# Antibody mutations at the surface of a cytochrome b5 domain

The target was a cytochrome b5 heme-binding domain-containing protein from Tylenchomorpha, and the sequence used may represent a single domain. Its binding site comprised a loop, the adjoining helix, and nearby strand and loop segments, which together presented both hydrophobic and charged side chains.

Target sequence: MSLGVPSTVKSETGRVKVALAPDRSLMAWVRLSESEDLASQKLMSVDDEELKQHNRIEDCWIVLFGMVYDVTRYLEFHPGGVDEIMQVAGGDGTRLFQEEHGWVNYQNMLKSCIVGPYRKSS

Starting antibody Fv: VH: EVQLVESGGGLVKPGGSLRLSCAASGFTFSDSWMSWVRQTPEKRLEWVATIYPDGDLTYFPDSVQGRFTISRDNAKNSLYLQMNSLRAEDTAVYYCARFKEQDSDLIYDSWGQGTTVTVSS VL: DIVMTQTPLSLSVTPGQPASISCKSSQSLLRANGDNALNWYLQKPGQSPQLLIYLASELASGVPDRFSGSGSGTDFTLKISRVEAEDVGVYYCLQTRYIPNTFGGGTKVEIK

A model of the two together, with the target as the first chain:
């Protein structure tokens, strides 16, 4: 099953396929992220008070390895599904990411989603 | 006393490269965010780059992204700015600055005296 | 980028008189924790900038209490209750909420 893409099936009743129907594959995500800046904001630092306000499907930020990402537009493309990311929405997902996905490709995958450096209160 | 001393400025042609250095003393350099801030001939101040204490994170404005690299050598208490593909608009006095959290704000609390970079044909 | 607009561009002040400098940002600098990410700096002639005020209103160490900062959101003010000769220079506001962090264009303060 493709990432976040509705299954587009030719109908035997002759339903028209949308010529530009959204493709939620990894390749579609890469093309989108290369063509747009997807972060809603770019901040000099992000503390926990700011981060926790972005914990909804329509406004979702996560921390990975000290950087905050606005993954709102990425949720539909995520191979593990929206619910997996929503477990760490508005928080630090580094450990969950390491356990589930390893280190491959997150920096390149999410480079257009960067909000800013994470500042954890000491 | 905190001291920041910049060096490496000079005259360079458009498209050229320069490497700036900043020698730091009087504080724990390896615990500090460090930045470069430049002042144009028109006296505008512009942020240029910031580097995290351990060097893992760096960030830049779009105007220099991809052309400038910031780095540090914590063993030598030194900060560097590698400037490539220089343009006339990069002409400025370049300040090394300590960038830090003060309460919940970000500040430039210590500045060097600057080094002058002139990009001209 | 966040535009920081300072007014006036210059002030000529009689010693001992008050001065007031405005800084307006194109977007709110109020952070989720209620703090305003706004600094004020002074660059005296021939010197590098020095911090005066952070969090819009907090005096930096060693800054005389004749300096004060106020404002929130998009509108900020620096006041000097009695201008002294050592206060001559260019004053800059700086927003530190958004990338890139951006300075105002400066306000030159002179003694007449």
């Amino acid at each position: 099953m493709s990432l976040g893409v509705p299954s587009t099936v030719k109908s035997e009743t002759g339903r028209v396929k949308v010529a530009l129907a959204p493709d939620r594959s990894l390749m579609a995500w890469v093309r989108l992220s290369e063509s747009e800046d997807l972060a809603s904001q770019k901040l000099m630092s992000v503390d926990d008070e700011e981060l926790k306000q972005h914990n909804r499907i329509e406004d979702c930020w996560i921390v990975l390895f000290g950087m905050v990402y606005d993954v709102t537009r990425y949720l539909e493309f995520h191979p593990g599904g929206v619910d997996e990311i929503m477990q760490v929405a508005g928080g630090d997902g580094t450990r969950l990411f390491q356990e589930e996905h390893g280190w491959v490709n997150y920096q390149n995958m999410l480079k257009s989603c960067i909000v800013g450096p994470y500042r954890k209160s000491s | 006393e905190v001291q920041l001393v910049e060096s490496g400025g000079g005259l360079v042609k458009p498209g050229g490269s320069l490497r700036l250095s900043c020698a730091a003393s009087g504080f724990t350099f390896s615990d500090s965010w460090m930045s470069w801030v430049r002042q144009t001939p028109e006296k505008r101040l512009e942020w240029v780059a910031t580097i995290y204490p351990d060097g893992d994170l760096t960030y830049f404005p779009d105007s220099v992204q991809g052309r400038f690299t910031i780095s540090r050598d914590n063993a030598k208490n030194s900060l560097y700015l590698q400037m490539n593909s220089l343009r006339a608009e990069d002409t400025a006095v370049y300040y090394c600055a300590r960038f830090k959290e003060q309460d919940s704000d970000l500040i430039y609390d210590s500045w060097g005296q600057g080094t002058t970079v002139t990009v001209s044909s | 980028d966040i535009v920081m607009t300072q007014t006036p561009l210059s002030l000529s002040v009689t010693p001992g008189q008050p001065a007031s400098i405005s800084c307006k940002s194109s977007q709110s600098l109020l952070r989720a924790n209620g703090d305003n990410a706004l600094n004020w700096y002074l660059q005296k002639p021939g010197q590098s900038p020095q911090l005066l005020i952070y969090l819009a209103s907090e005096l930096a160490s060693g800054v005389p209490d004749r300096f004060s900062g106020s404002g929130s959101g998009t509108d900020f003010t620096l006041k000097i209750s009695r201008v002294e000769a050592e206060d001559v220079g260019v004053y800059y506001c700086l927003q530190t909420r958004y990338i890139p962090n951006t300075f105002g264009g400066g306000t030159k303060v002179e003694i007449k």

All structures and binding effects described here were predicted by computation, and none is an experimental observation. Residues are numbered sequentially along each chain, without an antibody numbering scheme. Each round was compared with the parent sequence, the best design up to that point.

In the starting model, heavy-chain Y59, F99 and L106 and light-chain I99 and N101 surrounded target M44. Salt bridges joined heavy-chain E101 to target R119, and light-chain R31 and R97 to target D47 and E50, respectively.

## Round 1

The heavy-chain mutation Y to L at position 52 scored above the starting design and entered the parent sequence. In CDR-H2, the tyrosine had grazed target Y118, whereas the leucine grazed target P117. A smaller aliphatic side chain may have fitted better beside the proline, although such faint contacts explained little.

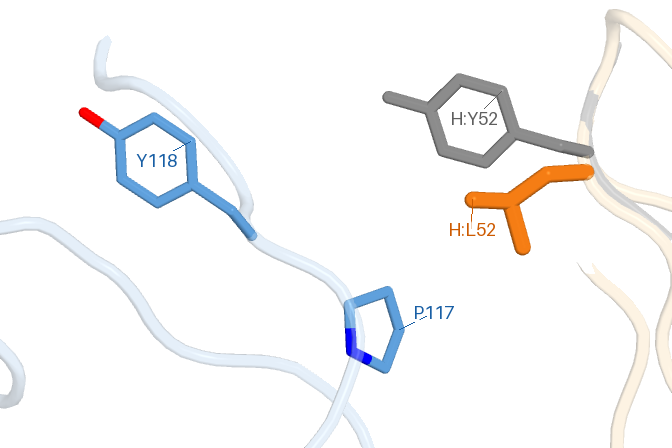
Heavy-chain Y to L at position 52 near target P117 and Y118, with the old side chain gray, the new one orange and target residues blue. Throughout, dashed lines are the polar contacts of just the one model drawn; the description keeps to bonds found in a majority of the models.

## Round 2

Heavy-chain L to I at position 57, with light-chain N to Y at position 33 and N to V at position 101, scored below the parent sequence. The three positions kept their respective target partners, M67, E49 and M44. Elsewhere, heavy-chain L52 settled against target P117, but heavy-chain L106 left target M44, and light-chain R31 and A32 lost their polar bonds to target D47 and E50. These losses may have caused the decline, but no single mutation could be blamed.

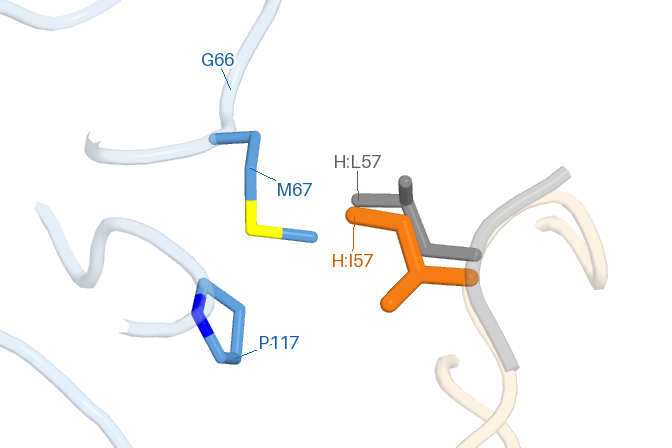
Heavy-chain L to I at position 57, with target G66, M67 and P117.

## Round 3

With heavy-chain F to Y at position 99, the design scored level with the parent sequence, which was retained. Either ring lay against target M44. Heavy-chain W47 and L52 gained hydrophobic contacts, perhaps offsetting the loss of the heavy-chain L106 contact and the light-chain R31 salt bridge.

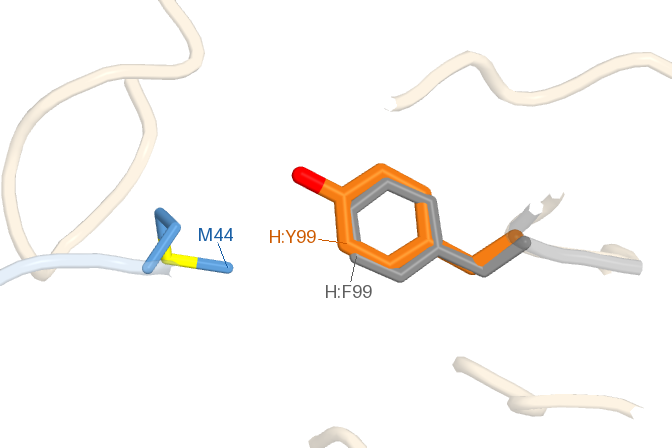
Heavy-chain F to Y at position 99, beside target M44.

## Round 4

Three light-chain mutations, R to G at position 31, Y to G at position 98 and I to K at position 99, together scored above the parent sequence and were carried forward. The glycines gave up a salt bridge to target D47 and packing against target L43. Like the isoleucine, K99 hydrogen-bonded to target K42 through the backbone and lay along target K42, L43 and M44, as lysine's long hydrocarbon stem allows. Heavy-chain framework W47 also reached target M44. Individual contributions could not be separated.

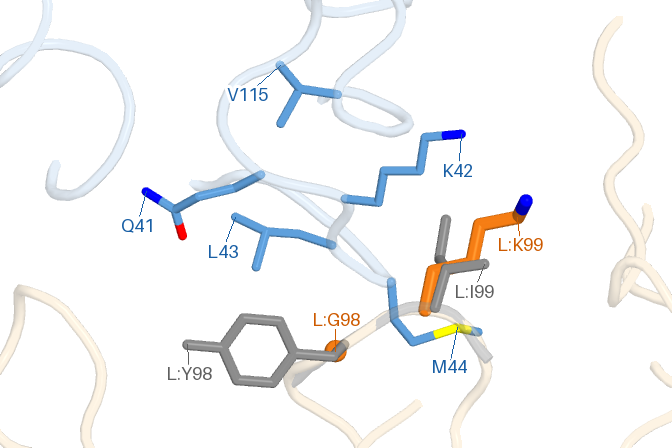
Light-chain I to K at position 99 and Y to G at position 98, with target Q41, K42, L43, M44 and V115.

## Round 5

Heavy-chain F to S at position 99 and D to F at position 105, combined with light-chain N to Y at position 33, scored far below the parent sequence. Serine lost the contact with target M44, and position 105 no longer brushed target R119. Light-chain Y33 touched target D47 and E49 and hydrogen-bonded to D47, but the antibody shifted, losing further heavy-chain contacts with target P117 and R119. Removing a ring from beside the methionine was a plausible but unisolated cause.

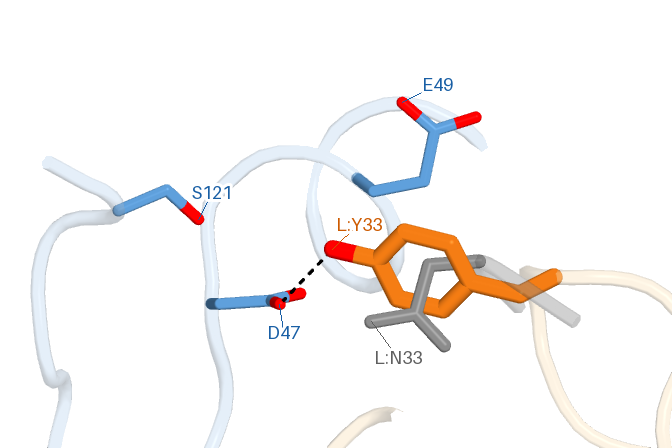
Light-chain N to Y at position 33, with target D47, E49 and S121.

## Round 6

Changing heavy-chain S to G at position 104 made no appreciable difference, and the serine stayed. This CDR-H3 residue hydrogen-bonded to target R119 through its backbone, which glycine did equally, so the side chain appeared dispensable.

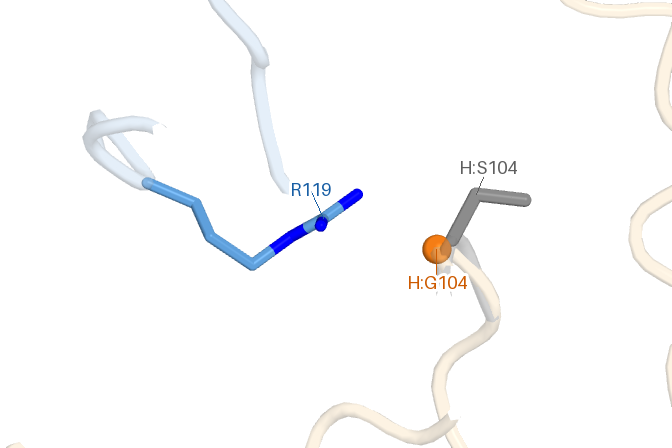
Heavy-chain S to G at position 104, beside target R119.

## Round 7

A variant with heavy-chain L to K at position 57, heavy-chain D to E at position 105 and light-chain R to N at position 97 scored far below the parent sequence. It could not be placed reliably on the target, so its contacts were unknown. Previously, L57 had rested against target G66 and M67, D105 had grazed target R119, and R97 had engaged target L43, M44 and E50. A charge beside the methionine, or a side chain too short to reach the glutamate, might have been responsible.

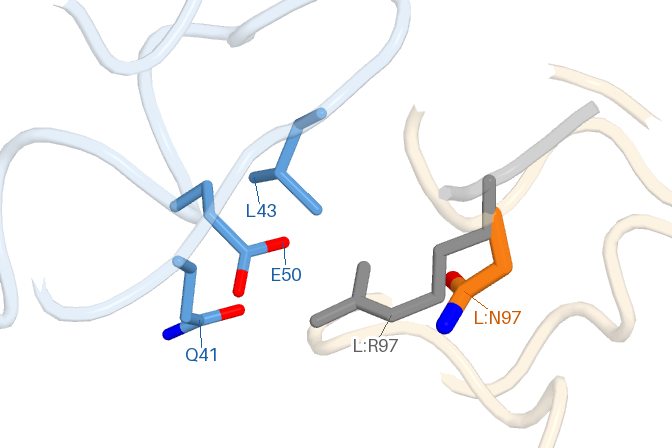
Light-chain R to N at position 97, laid onto the earlier design's pose, with target Q41, L43 and E50.

## Round 8

Heavy-chain E to I at position 101 and light-chain G to Y at position 98 jointly scored above the parent sequence and replaced it. The isoleucine gave up the salt bridge to target R119 but still lay against that residue, presumably along its aliphatic portion. The restored tyrosine covered target L43, which glycine had only skimmed. Either change could have supplied the gain.

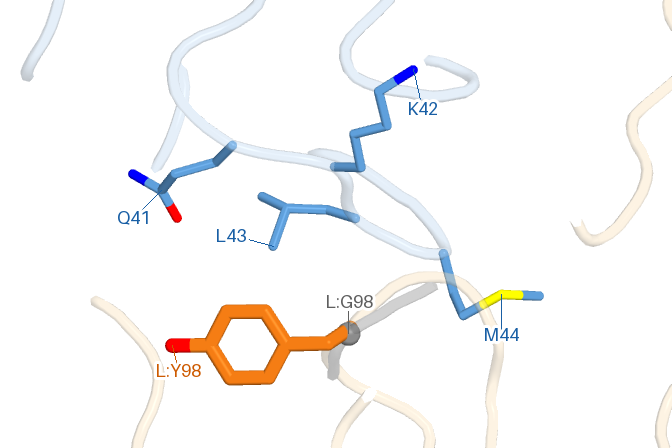
Light-chain G to Y at position 98, with target Q41, K42, L43 and M44.

## Round 9

The light-chain pair N to K at position 33 and R to Y at position 97 scored below the parent sequence. Lysine stayed against target E49 but lost the asparagine's hydrogen bond to target D47, and formed no salt bridge despite these acidic neighbours. Tyrosine kept the contact with target L43 and the backbone bond to M44, while exchanging the salt bridge to target E50 for packing and a hydrogen bond.

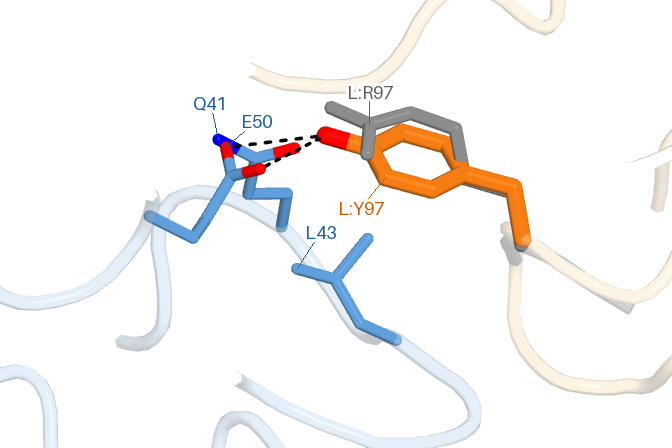
Light-chain R to Y at position 97, with target Q41, L43 and E50.

## Round 10

Heavy-chain Q to E at position 102, paired with light-chain R to Y at position 97, scored on a par with the parent sequence and was not kept. Neither residue at position 102 held a lasting contact with the target. Y97 again hydrogen-bonded to target E50, and heavy-chain W33 gained contact with target S45.

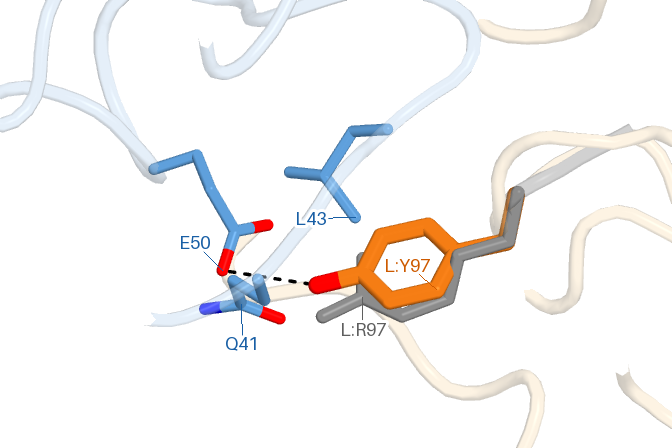
Light-chain R to Y at position 97, near target Q41, L43 and E50.

## Round 11

When heavy-chain Q to E at position 102 and light-chain R to Y at position 97 were joined by light-chain K to I at position 99, the design scored far below the parent sequence. Only the isoleucine distinguished it from round 10. It preserved the lysine's contacts and removed a like charge near target K42, yet heavy-chain W47 and Y59 lost their packing with target M44, and heavy-chain L57 with target G66. The branched side chain may have altered how the antibody sat.

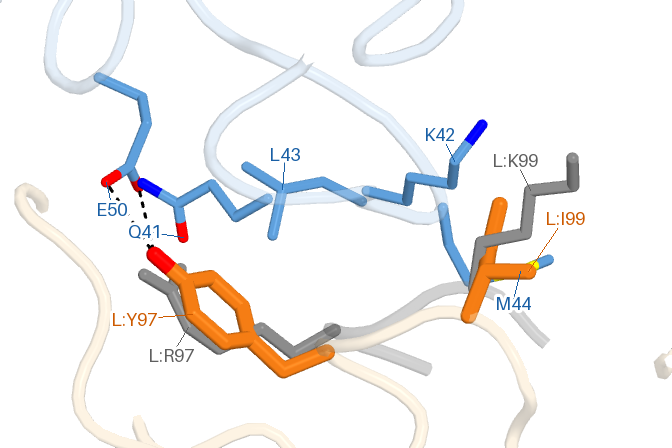
Light-chain R to Y at position 97 and K to I at position 99, with target Q41, K42, L43, M44 and E50.

## Round 12

Light-chain R to Y at position 97 and K to I at position 99 also scored far below the parent sequence. Y97 still engaged target L43, M44 and E50, and I99 retained the lysine's partners. Heavy-chain L57 again lost target G66, but the contacts did not account for so large a drop.

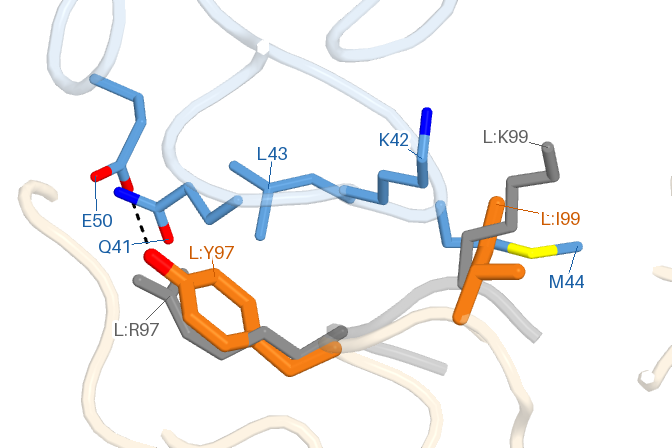
Light-chain R to Y at position 97 and K to I at position 99, beside target Q41, K42, L43, M44 and E50.

## Round 13

On its own, light-chain R to Y at position 97 scored about even with the parent sequence, and arginine was retained. Tyrosine's packing and hydrogen bond at target E50 apparently compensated for the salt bridge. This implicated light-chain K33 in round 9 and light-chain I99 in round 12, at least alongside Y97.

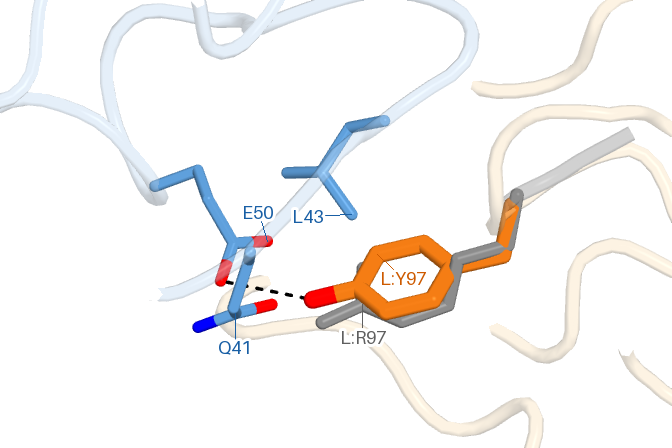
Light-chain R to Y at position 97, facing target Q41, L43 and E50.

## Round 14

The single heavy-chain mutation Q to E at position 102 left the outcome essentially unchanged and was not adopted. Neither side chain engaged the target consistently, so the added charge probably had no partner.

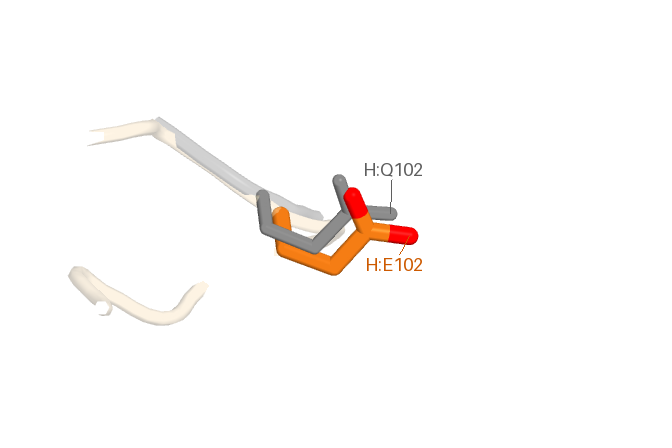
Heavy-chain Q to E at position 102, with no target residue close enough to be drawn.

## Round 15

Light-chain P to M at position 100 scored below the parent sequence. Proline had only grazed target M44, and methionine made no persistent contact. Light-chain K99 lost target L43, while heavy-chain W47 and L57 lost target M44 and G66, respectively. The proline's rigid ring probably helped hold CDR-L3 in shape.

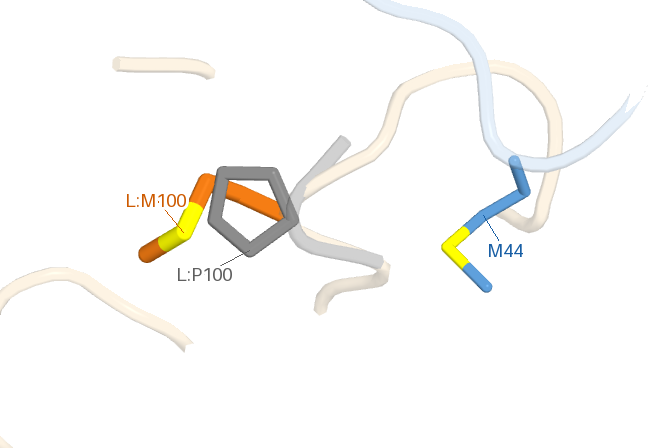
Light-chain P to M at position 100, near target M44.

## The final design and the preferences of the target

The best design was that of round 8, which scored far above the start and had a confidently predicted interface. It carried heavy-chain L52 and I101 and light-chain G31 and K99.

Final sequence: VH: EVQLVESGGGLVKPGGSLRLSCAASGFTFSDSWMSWVRQTPEKRLEWVATILPDGDLTYFPDSVQGRFTISRDNAKNSLYLQMNSLRAEDTAVYYCARFKIQDSDLIYDSWGQGTTVTVSS VL: DIVMTQTPLSLSVTPGQPASISCKSSQSLLGANGDNALNWYLQKPGQSPQLLIYLASELASGVPDRFSGSGSGTDFTLKISRVEAEDVGVYYCLQTRYKPNTFGGGTKVEIK

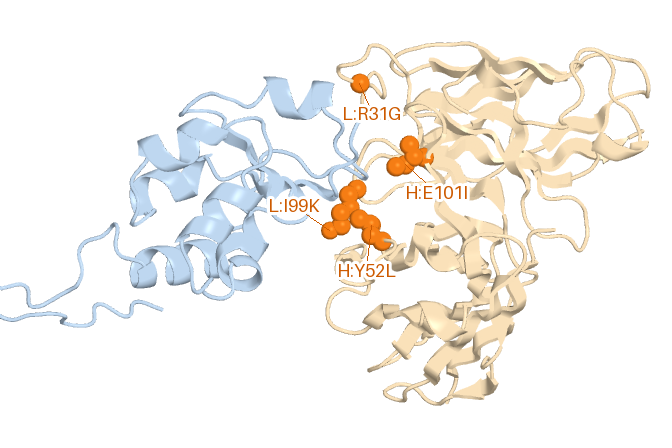
The final complex, with the target pale blue, the antibody pale orange and side chains differing from the start as orange spheres.

The predictions favored a largely hydrophobic enclosure for target M44, formed by heavy-chain W47, Y59, L106 and F or Y at position 99, with light-chain N101. Heavy-chain W33, L52 and L57 covered target P117 and M67. Target R119 was accommodated by heavy-chain I101 and a backbone bond from position 104, without a salt bridge.

In the light chain, the models favored backbone bonds from positions 97 and 99 to target M44 and K42, with Y98 over target L43 and proline at position 100. Position 97 accepted R or Y, both long enough to bond to target E50, and N33 suited target D47.

The predictions argued against light-chain M100 and, at least with Y97, against light-chain I99 and K33. Heavy-chain S99 and K57 and light-chain Y33 and N97 were suspect but appeared only in combinations. Overall, close packing and a preserved CDR-L3 shape seemed better guides to predicted binding than charge matching alone.